Engineer: The target is a bacterial phasin domain-containing protein, and the binder is a minibinder.
Target sequence: MNQKQTQAKQTKEKKMDQKQMMKQMLEMNKMACDNAFQSIVTIQEQTQAMTNKFIEQASWLPAEAKKAIDEWLASYKKGREDFKKLVDTAYANMLKSF
Starting binder sequence, our first template: SSELVAELFRYAFEAGASILSALALYVAIRADTPEKLDHARQGRRIANRYYADARAFSPSPEQRRRVDRRRERFERRFRRLLRRAERRVRRRSS

Predicted starting complex, target first:
């Protein structure tokens, strides 16, 4: 092999290694993000449980207040789910380039 | 990225702090017995734990300052309401 072919081959192999490393980093990043979203689901479920327990201890709370709190919790859950869809789409788009 | 993960945790704890602090303030407004006062103080402690966690997951100084300002605003409101509630409880017990 001449020096031009050896240099081109080494450059191509280095570029391929960097691309594979970038893909693996992105995939690991997505897995970490998915794990974080599961933790967020757990935090939100714990928050709902604490809120419900707190409301139960305050039997004098009007029904309108309980309804407003329930609607707020549902809206929060919807916002979380919508944001996860956006993140999932963004990662899928980035992974298409590999 | 690690910054995106931290932002998501911060968001979750800050949202929880918002609802729990609102409940703590509401109970403090209405508290007129020692049991209701203790209930309000419990809400304060839970809300402050959520603010602390939100702060821990705030990697930028700007985000930390924002969380701190929200916690400080809650604490000022709660202390005012607690003082009023304590006076109400004393009046009922006399």
């Amino acid at each position: 092999m001449n020096q031009k072919q050896t240099q081109a081959k080494q450059t191509k192999e280095k570029k391929m290694d960097q691309k594979q490393m970038m893909k693996q980093m992105l995939e690991m990043n997505k897995m970490a993000c998915d794990n974080a979203f599961q933790s967020i689901v757990t935090i939100q479920e714990q928050t709902q449980a604490m809120t419900n327990k707190f409301i139960e201890q305050a039997s004098w709370l009007p029904a309108e207040a309980k309804k407003a709190i329930d609607e707020w919790l549902a809206s929060y859950k919807k916002g979380r789910e919508d944001f996860k869809k956006l993140v999932d789409t963004a990662y899928a788009n980035m992974l298409k380039s590999f | 990225s690690s910054e995106l993960v931290a932002e998501l945790f911060r968001y979750a704890f800050e949202a929880g702090a918002s609802i729990l602090s609102a409940l703590a303030l509401y109970v403090a407004i209405r508290a007129d017995t020692p049991e209701k006062l203790d209930h309000a103080r419990q809400g304060r402690r839970i809300a402050n734990r959520y603010y602390a966690d939100a702060r821990a997951f705030s990697p930028s100084p700007e985000q930390r300052r924002r969380v701190d300002r929200r916690r400080e605003r809650f604490e000022r409101r709660f202390r005012r309401l607690l003082r009023r509630a304590e006076r109400r409880v004393r009046r009922r017990s006399s």
The structures and every effect on binding come from a prediction model's scoring of the interface; none of it is measured.
The first replacement is leucine 8 to valine, in the binder's helix 1. What does Leu8 touch, and how does the mutant fare?

Analyst: In the template, Leu8 sits against the target's Phe37, Ile40 and Phe83. The mutant ranks worse by the model, so the template stays as it is. The model doesn't settle on a pose for it, so no new contacts can be read. Valine is shorter, and probably fills the space among those three side chains less well.

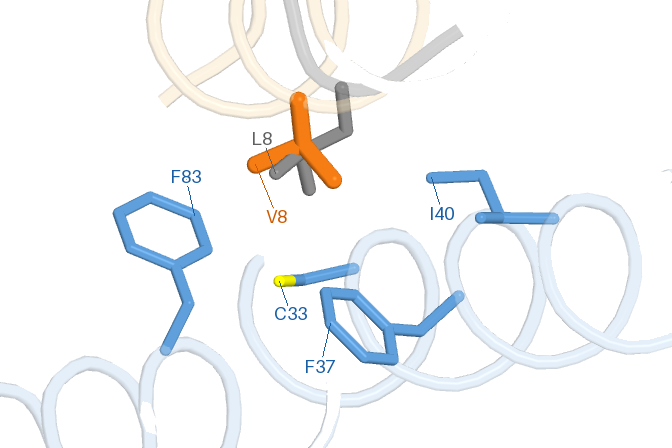
Leucine 8 to valine, with the old side chain in gray, the new one in orange and the target's Cys33, Phe37, Ile40 and Phe83 in blue. Here and below, any dashes link polar atoms that lie close in one sampled model; the text counts only contacts that most of the models share.

Engineer: Next come two replacements together: isoleucine 19 to tyrosine in helix 1 and histidine 39 to tyrosine in helix 2.

Analyst: Ile19 rests against the target's Ile69, Trp72 and Leu73. His39 lies against Phe54 and Gln57 and hydrogen-bonds to Gln57. The double mutant scores below the template, which is kept. Its pose is uncertain, so the contacts can't say which change does the harm. One possibility is that tyrosine, bulkier and more polar than isoleucine, suits the greasy surroundings of position 19 poorly.

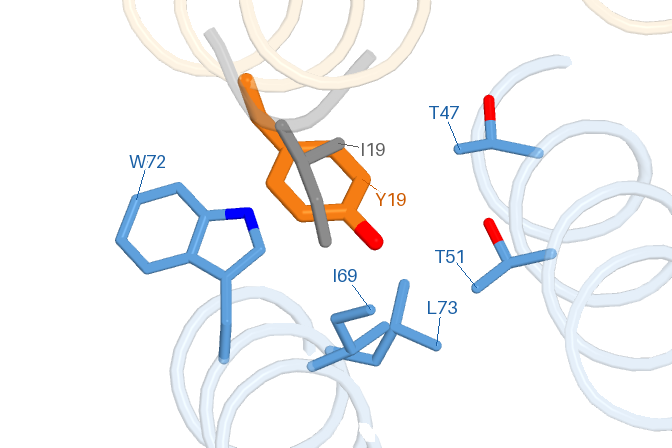
Isoleucine 19 to tyrosine, shown with the target's Thr47, Thr51, Ile69, Trp72 and Leu73.

Engineer: Now valine 27 to methionine, further along helix 1.

Analyst: Val27 touches the target's Phe54 and Trp60. With methionine there, the mutant is more likely to bind, by the model, and becomes the new template. Met27 keeps both contacts and adds Leu61. The pose also shifts, changing several contacts near the start of helix 1, so the gain may not be purely local. The likely local reason is length: methionine is nonpolar like valine but reaches further.

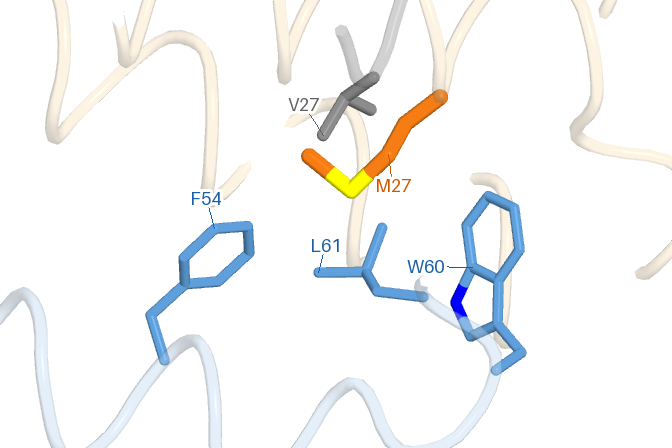
Valine 27 to methionine, shown with the target's Phe54, Trp60 and Leu61.

Engineer: With Met27 in the template, position 39 comes up again, alone this time: histidine 39 to leucine.

Analyst: In this template, His39 touches the target's Ala58 and Trp60, and its side chain hydrogen-bonds to Trp60 and to the backbone of Gln57. The leucine mutant ranks far better in the predictions and is carried forward. Leu39 gives up those hydrogen bonds and lies against Phe54, Gln57, Ala58 and Trp60. The pose shifts again, but a nonpolar side chain probably suits this largely nonpolar patch better than histidine does.

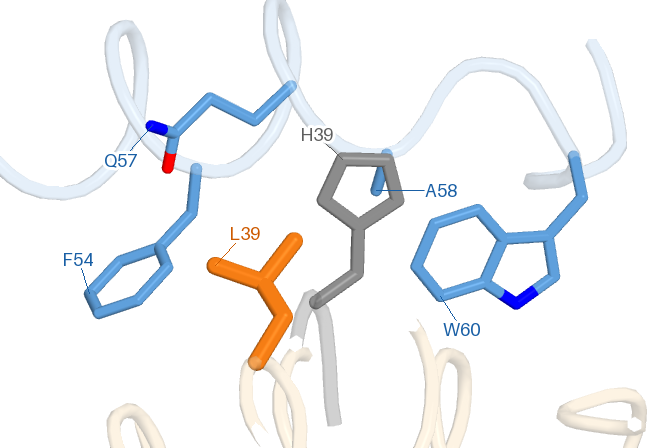
Histidine 39 to leucine, shown with the target's Phe54, Gln57, Ala58 and Trp60.

Engineer: The template now has Met27 and Leu39. What about alanine 31 to glutamate, in the loop between the helices?

Analyst: Ala31 makes only a marginal contact with the target's Trp60. Even so, the mutant scores far below the template, which stays. No dependable pose comes out for it, and so slight an original contact doesn't explain so large a drop. Glutamate is larger and charged, and either property might disturb this spot, but that is a guess.

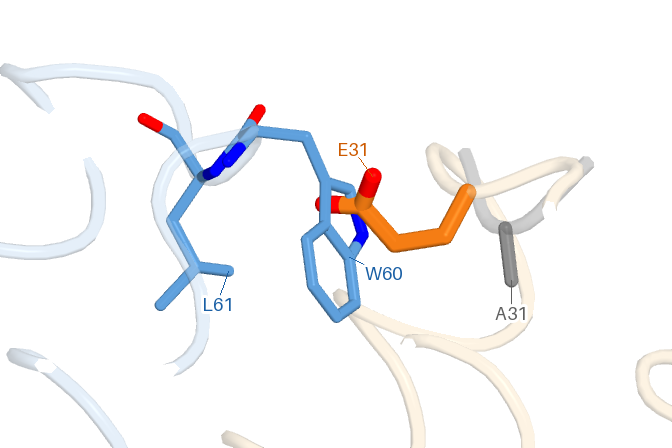
Alanine 31 to glutamate, with the mutant laid onto the earlier design's pose, near the target's Trp60 and Leu61.

Engineer: Near the start of helix 1, valine 5 to glutamate also introduces a negative charge.

Analyst: Val5 rests on the target's Ala36. Here the mutant and the template are level, by the model, and the template is left unchanged. Glu5 still touches Ala36. The carbon chain of glutamate can probably replace valine against so small a partner, with the charge neither helping nor hurting noticeably.

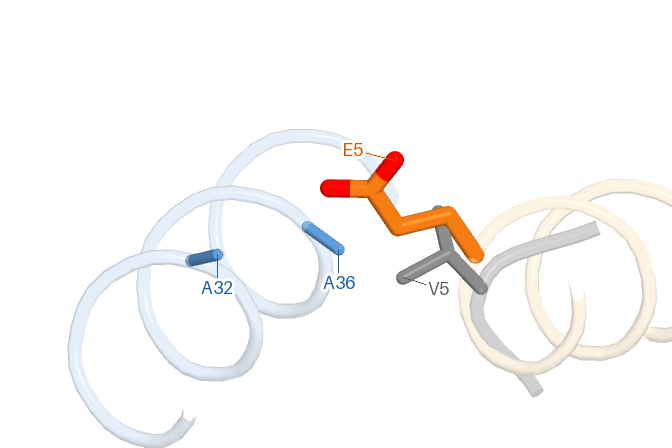
Valine 5 to glutamate, shown with the target's Ala32 and Ala36.

Engineer: Then a pair of neighbors in helix 1: alanine 12 to isoleucine and phenylalanine 13 to leucine.

Analyst: Ala12 touches the target's Ile40 and Ile43, and its backbone hydrogen-bonds to Tyr76. Phe13 lies against Ile43. The double mutant is far less likely to bind, by the model, and is dropped. Its pose can't be trusted, so the two effects can't be separated. Isoleucine may be too bulky where alanine fits, and leucine lacks the aromatic ring of phenylalanine; either could contribute.

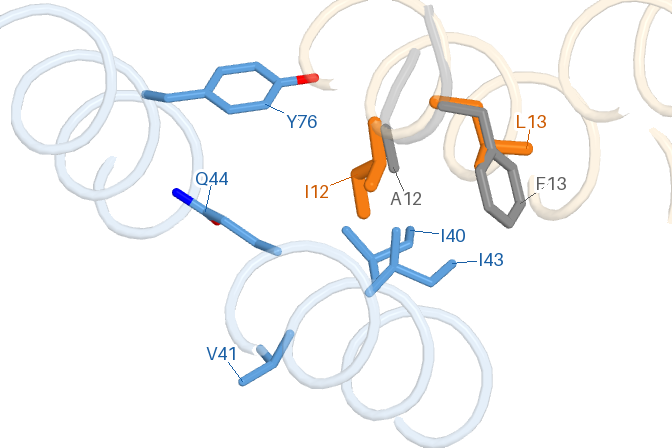
Alanine 12 to isoleucine and phenylalanine 13 to leucine, with the mutant laid onto the earlier design's pose, near the target's Ile40, Val41, Ile43, Gln44 and Tyr76.

Engineer: Arginine 30 to histidine, near the end of helix 1?

Analyst: Arg30 only grazes the target's Trp60 and Pro62. Replacing it leaves the predicted ranking about where it was, and the template keeps its arginine. His30 sits more firmly against the same two residues, yet the score hardly responds. This contact probably carries little weight with either side chain.

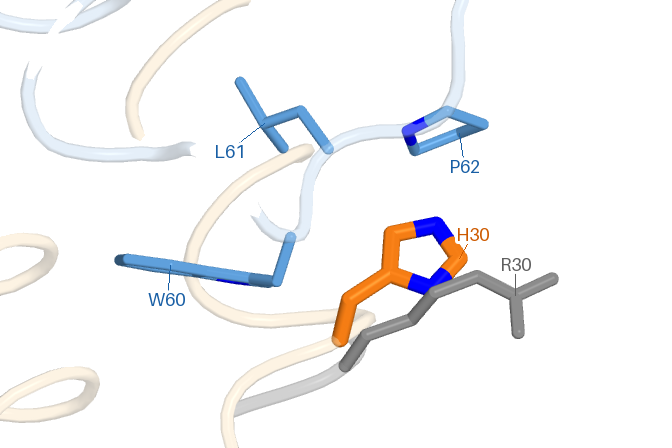
Arginine 30 to histidine, shown with the target's Trp60, Leu61 and Pro62.

Engineer: Tyrosine 50 to phenylalanine, in helix 2, removes a single hydroxyl group.

Analyst: Tyr50 hydrogen-bonds to the target's Thr47 and also lies against Thr47 and Met50. The mutant ranks far worse in the predictions, and the template stands. The model finds no pose it is sure of. Since phenylalanine keeps the ring but can't make the tyrosine's hydrogen bond, losing that bond is the likely reason.

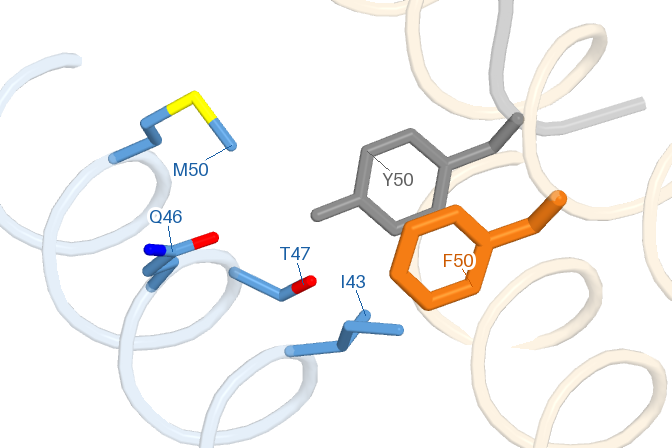
Tyrosine 50 to phenylalanine, shown with the target's Ile43, Gln46, Thr47 and Met50.

Engineer: Back in helix 1, there are two replacements at once: phenylalanine 9 to methionine and tyrosine 11 to arginine.

Analyst: Phe9 touches the target's Ser39 and Ile43, while Tyr11 lies against Tyr76. Together the changes put the mutant far below the template in predicted score, so neither is kept. Met9 now contacts Phe83 instead, and Arg11 has no lasting contact with the target. Elsewhere, Met27 loses its backbone hydrogen bond to Trp60. Losing two aromatic side chains may weaken this face, but the shares of the two changes remain unknown.

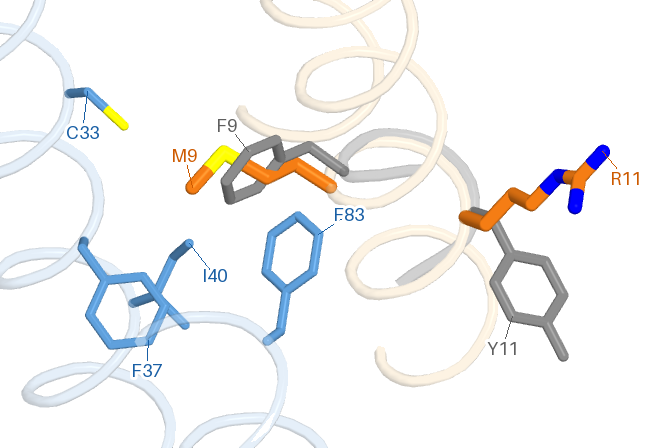
Phenylalanine 9 to methionine and tyrosine 11 to arginine, with the old binder laid onto the new pose, near the target's Cys33, Phe37, Ile40 and Phe83.

Engineer: Another pair, this time involving charge: serine 18 to arginine in helix 1 and lysine 36 to glutamate in helix 2.

Analyst: Ser18 touches the target's Trp72, and Lys36 touches Trp60. The model rates the double mutant far less likely to bind, and the template is retained. Both new side chains still reach the same tryptophans, so those contacts don't explain the fall. Met27's backbone hydrogen bond to Trp60 and Tyr50's contact with Met50 are lost. Reversing the charge at position 36 may matter, though this pair can't prove it.

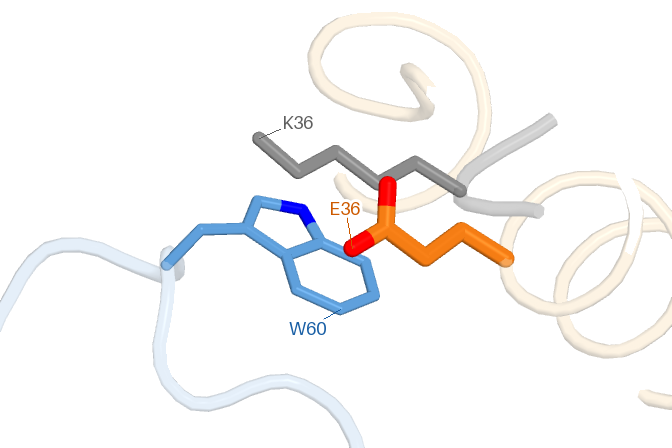
Lysine 36 to glutamate, shown with the target's Trp60.

Engineer: Position 36 can be looked at by itself: lysine 36 to leucine.

Analyst: Lys36 again starts against the target's Trp60. This mutant also ranks far worse by the model, and lysine stays in the template. There is no reliable pose to read. Neither leucine nor glutamate has lysine's positive charge, which can interact favorably with an aromatic ring such as tryptophan's. That would fit both results, although the glutamate came with a second change.

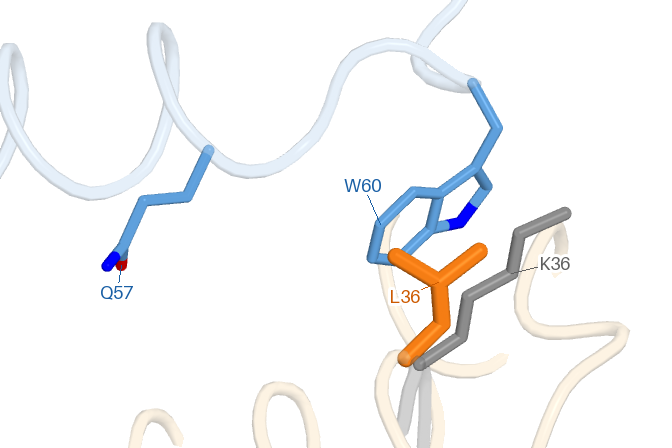
Lysine 36 to leucine, with the mutant laid onto the earlier design's pose, near the target's Gln57 and Trp60.

Engineer: Phenylalanine 9 to lysine comes next, along with methionine 27 back to valine.

Analyst: Phe9 touches the target's Ser39 and Ile43. Met27 touches Phe54, Ala58, Trp60 and Leu61, with a backbone hydrogen bond to Trp60. The double mutant scores below the template, and both original residues remain. Lys9 has only weak contact with Ser39, Ile40 and Ile43, while Val27 keeps just Phe54 and Trp60. The shorter valine probably costs something, as the earlier gain from methionine suggests, but the part played by lysine isn't isolated.

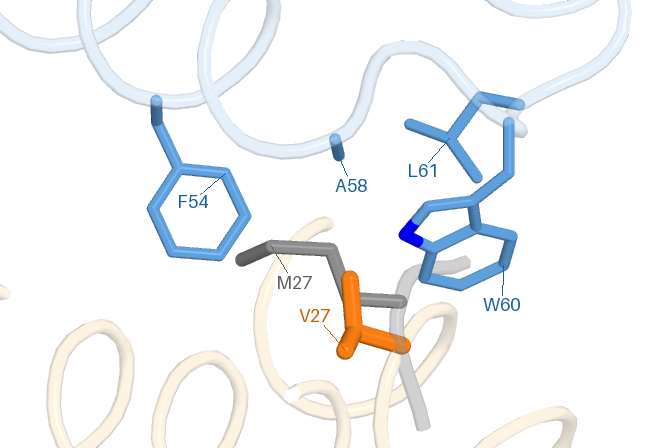
Methionine 27 to valine, shown with the target's Phe54, Ala58, Trp60 and Leu61.

Engineer: Positions 8 and 31 return together: leucine 8 to phenylalanine and alanine 31 to isoleucine.

Analyst: Leu8 lies against the target's Ile40 and Phe83, and Ala31 barely meets Trp60. By the model, this mutant ranks far worse, and the template is unchanged. Its pose is unclear. Phenylalanine may be too large for position 8, just as valine may be too small, but the isoleucine at 31 could equally be to blame.

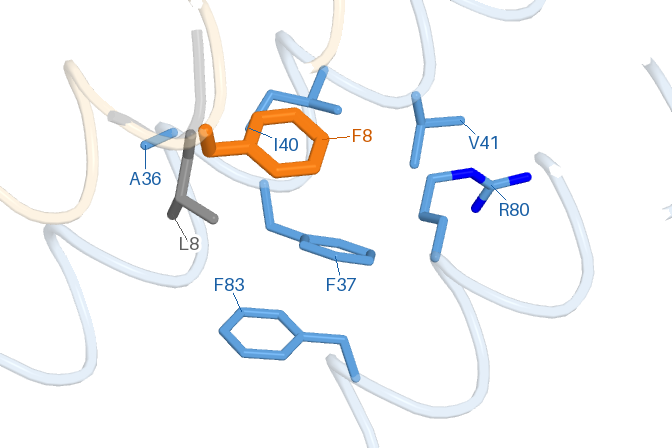
Leucine 8 to phenylalanine, with the mutant laid onto the earlier design's pose, near the target's Ala36, Phe37, Ile40, Val41, Arg80 and Phe83.

Engineer: Two small residues in helix 1 become larger and more polar: alanine 15 to glutamine and serine 18 to glutamate.

Analyst: Ala15 touches the target's Tyr76, and Ser18 touches Trp72. The double mutant ranks better in the predictions, so Gln15 and Glu18 both enter the template. Each new side chain stays on the same aromatic partner, and Leu4 gains contact with Phe83. The longer side chains may cover more of those rings, but the contacts show no clear cause, and the credit can't be divided.

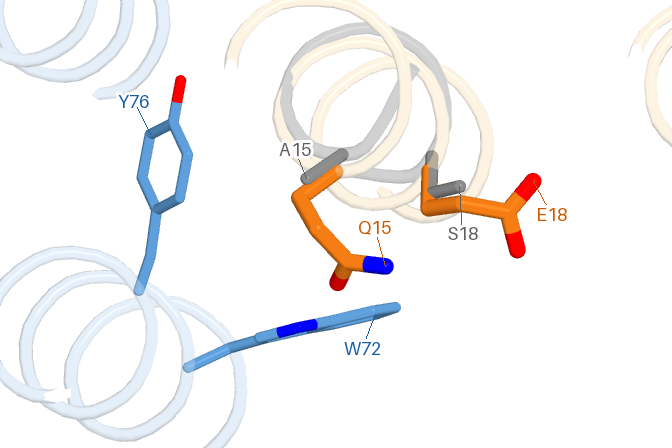
Alanine 15 to glutamine and serine 18 to glutamate, shown with the target's Trp72 and Tyr76.

Engineer: With those two in place, phenylalanine 13 to tyrosine adds a hydroxyl group.

Analyst: Phe13 rests against the target's Ile43. The model sees almost no difference in binding, and the template keeps phenylalanine. Tyr13 holds the same contact. The aromatic ring is probably what meets Ile43, with the added hydroxyl making little difference.

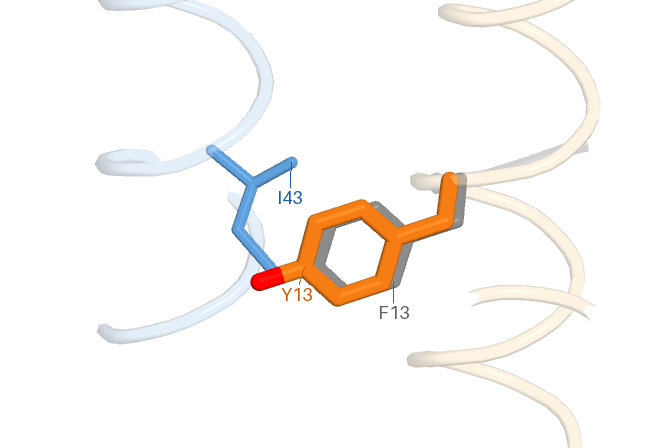
Phenylalanine 13 to tyrosine, shown with the target's Ile43.

Engineer: And leucine 20 to serine, also in helix 1?

Analyst: Leu20 lies against the target's Phe54. The serine mutant falls far below the template in predicted score and is not adopted. Ser20 has just a faint contact with Met50. Gln15 and Glu18 gain hydrogen bonds to the target, but Leu4, Leu8 and Tyr11 each lose a contact. Small, polar serine probably can't replace leucine's nonpolar contact with Phe54, and the new hydrogen bonds don't make up for it.

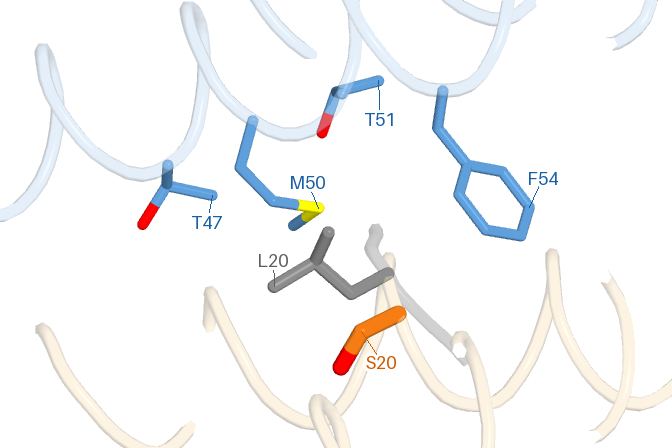
Leucine 20 to serine, shown with the target's Thr47, Met50, Thr51 and Phe54.

Engineer: Which design stands at the end, then?

Analyst: The best is the template with Met27, Leu39, Gln15 and Glu18, which ranks far better than the starting design by the model.
Final binder sequence: SSELVAELFRYAFEQGAEILSALALYMAIRADTPEKLDLARQGRRIANRYYADARAFSPSPEQRRRVDRRRERFERRFRRLLRRAERRVRRRSS

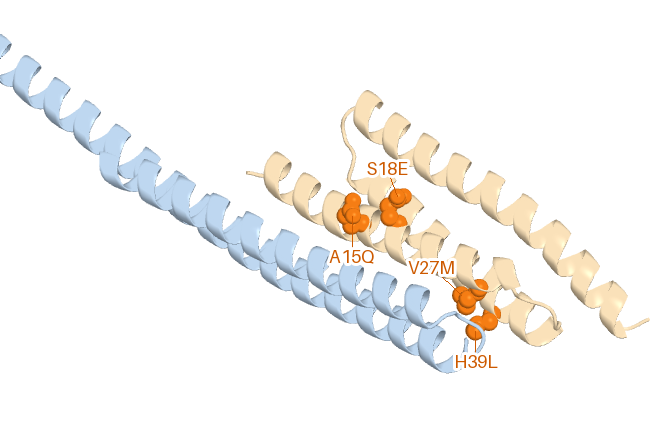
The whole final complex, with the target in pale blue, the binder in pale orange and the side chains that differ from the start as orange spheres.

Engineer: What does this target want from a binder?

Analyst: The predictions favor a nonpolar face on helix 1. Leu8 and Leu20 meet the target's Phe37, Ile40, Phe54 and Phe83; valine is too little at 8, and serine fails at 20. Position 27 favors a long, flexible nonpolar side chain, and methionine serves there against Phe54, Ala58, Trp60 and Leu61. Ile19 is best left nonpolar, though its tyrosine test was shared with position 39.

On helix 2, leucine at 39 suits the patch around Phe54 and Trp60. Two polar features still matter: Lys36 beside Trp60, and the hydroxyl of Tyr50, which bonds to Thr47. Removing either is predicted to be very costly.

Gln15 and Glu18 are favored as a pair beside Tyr76 and Trp72. Position 13 accepts phenylalanine or tyrosine, while positions 5 and 30 tolerate the changes tried and offer little to gain. Avoid glutamate at loop position 31, and be wary of bulk there. Caution also applies to changing Phe9, Tyr11 or Ala12, where every test came with a second replacement and the blame remains shared.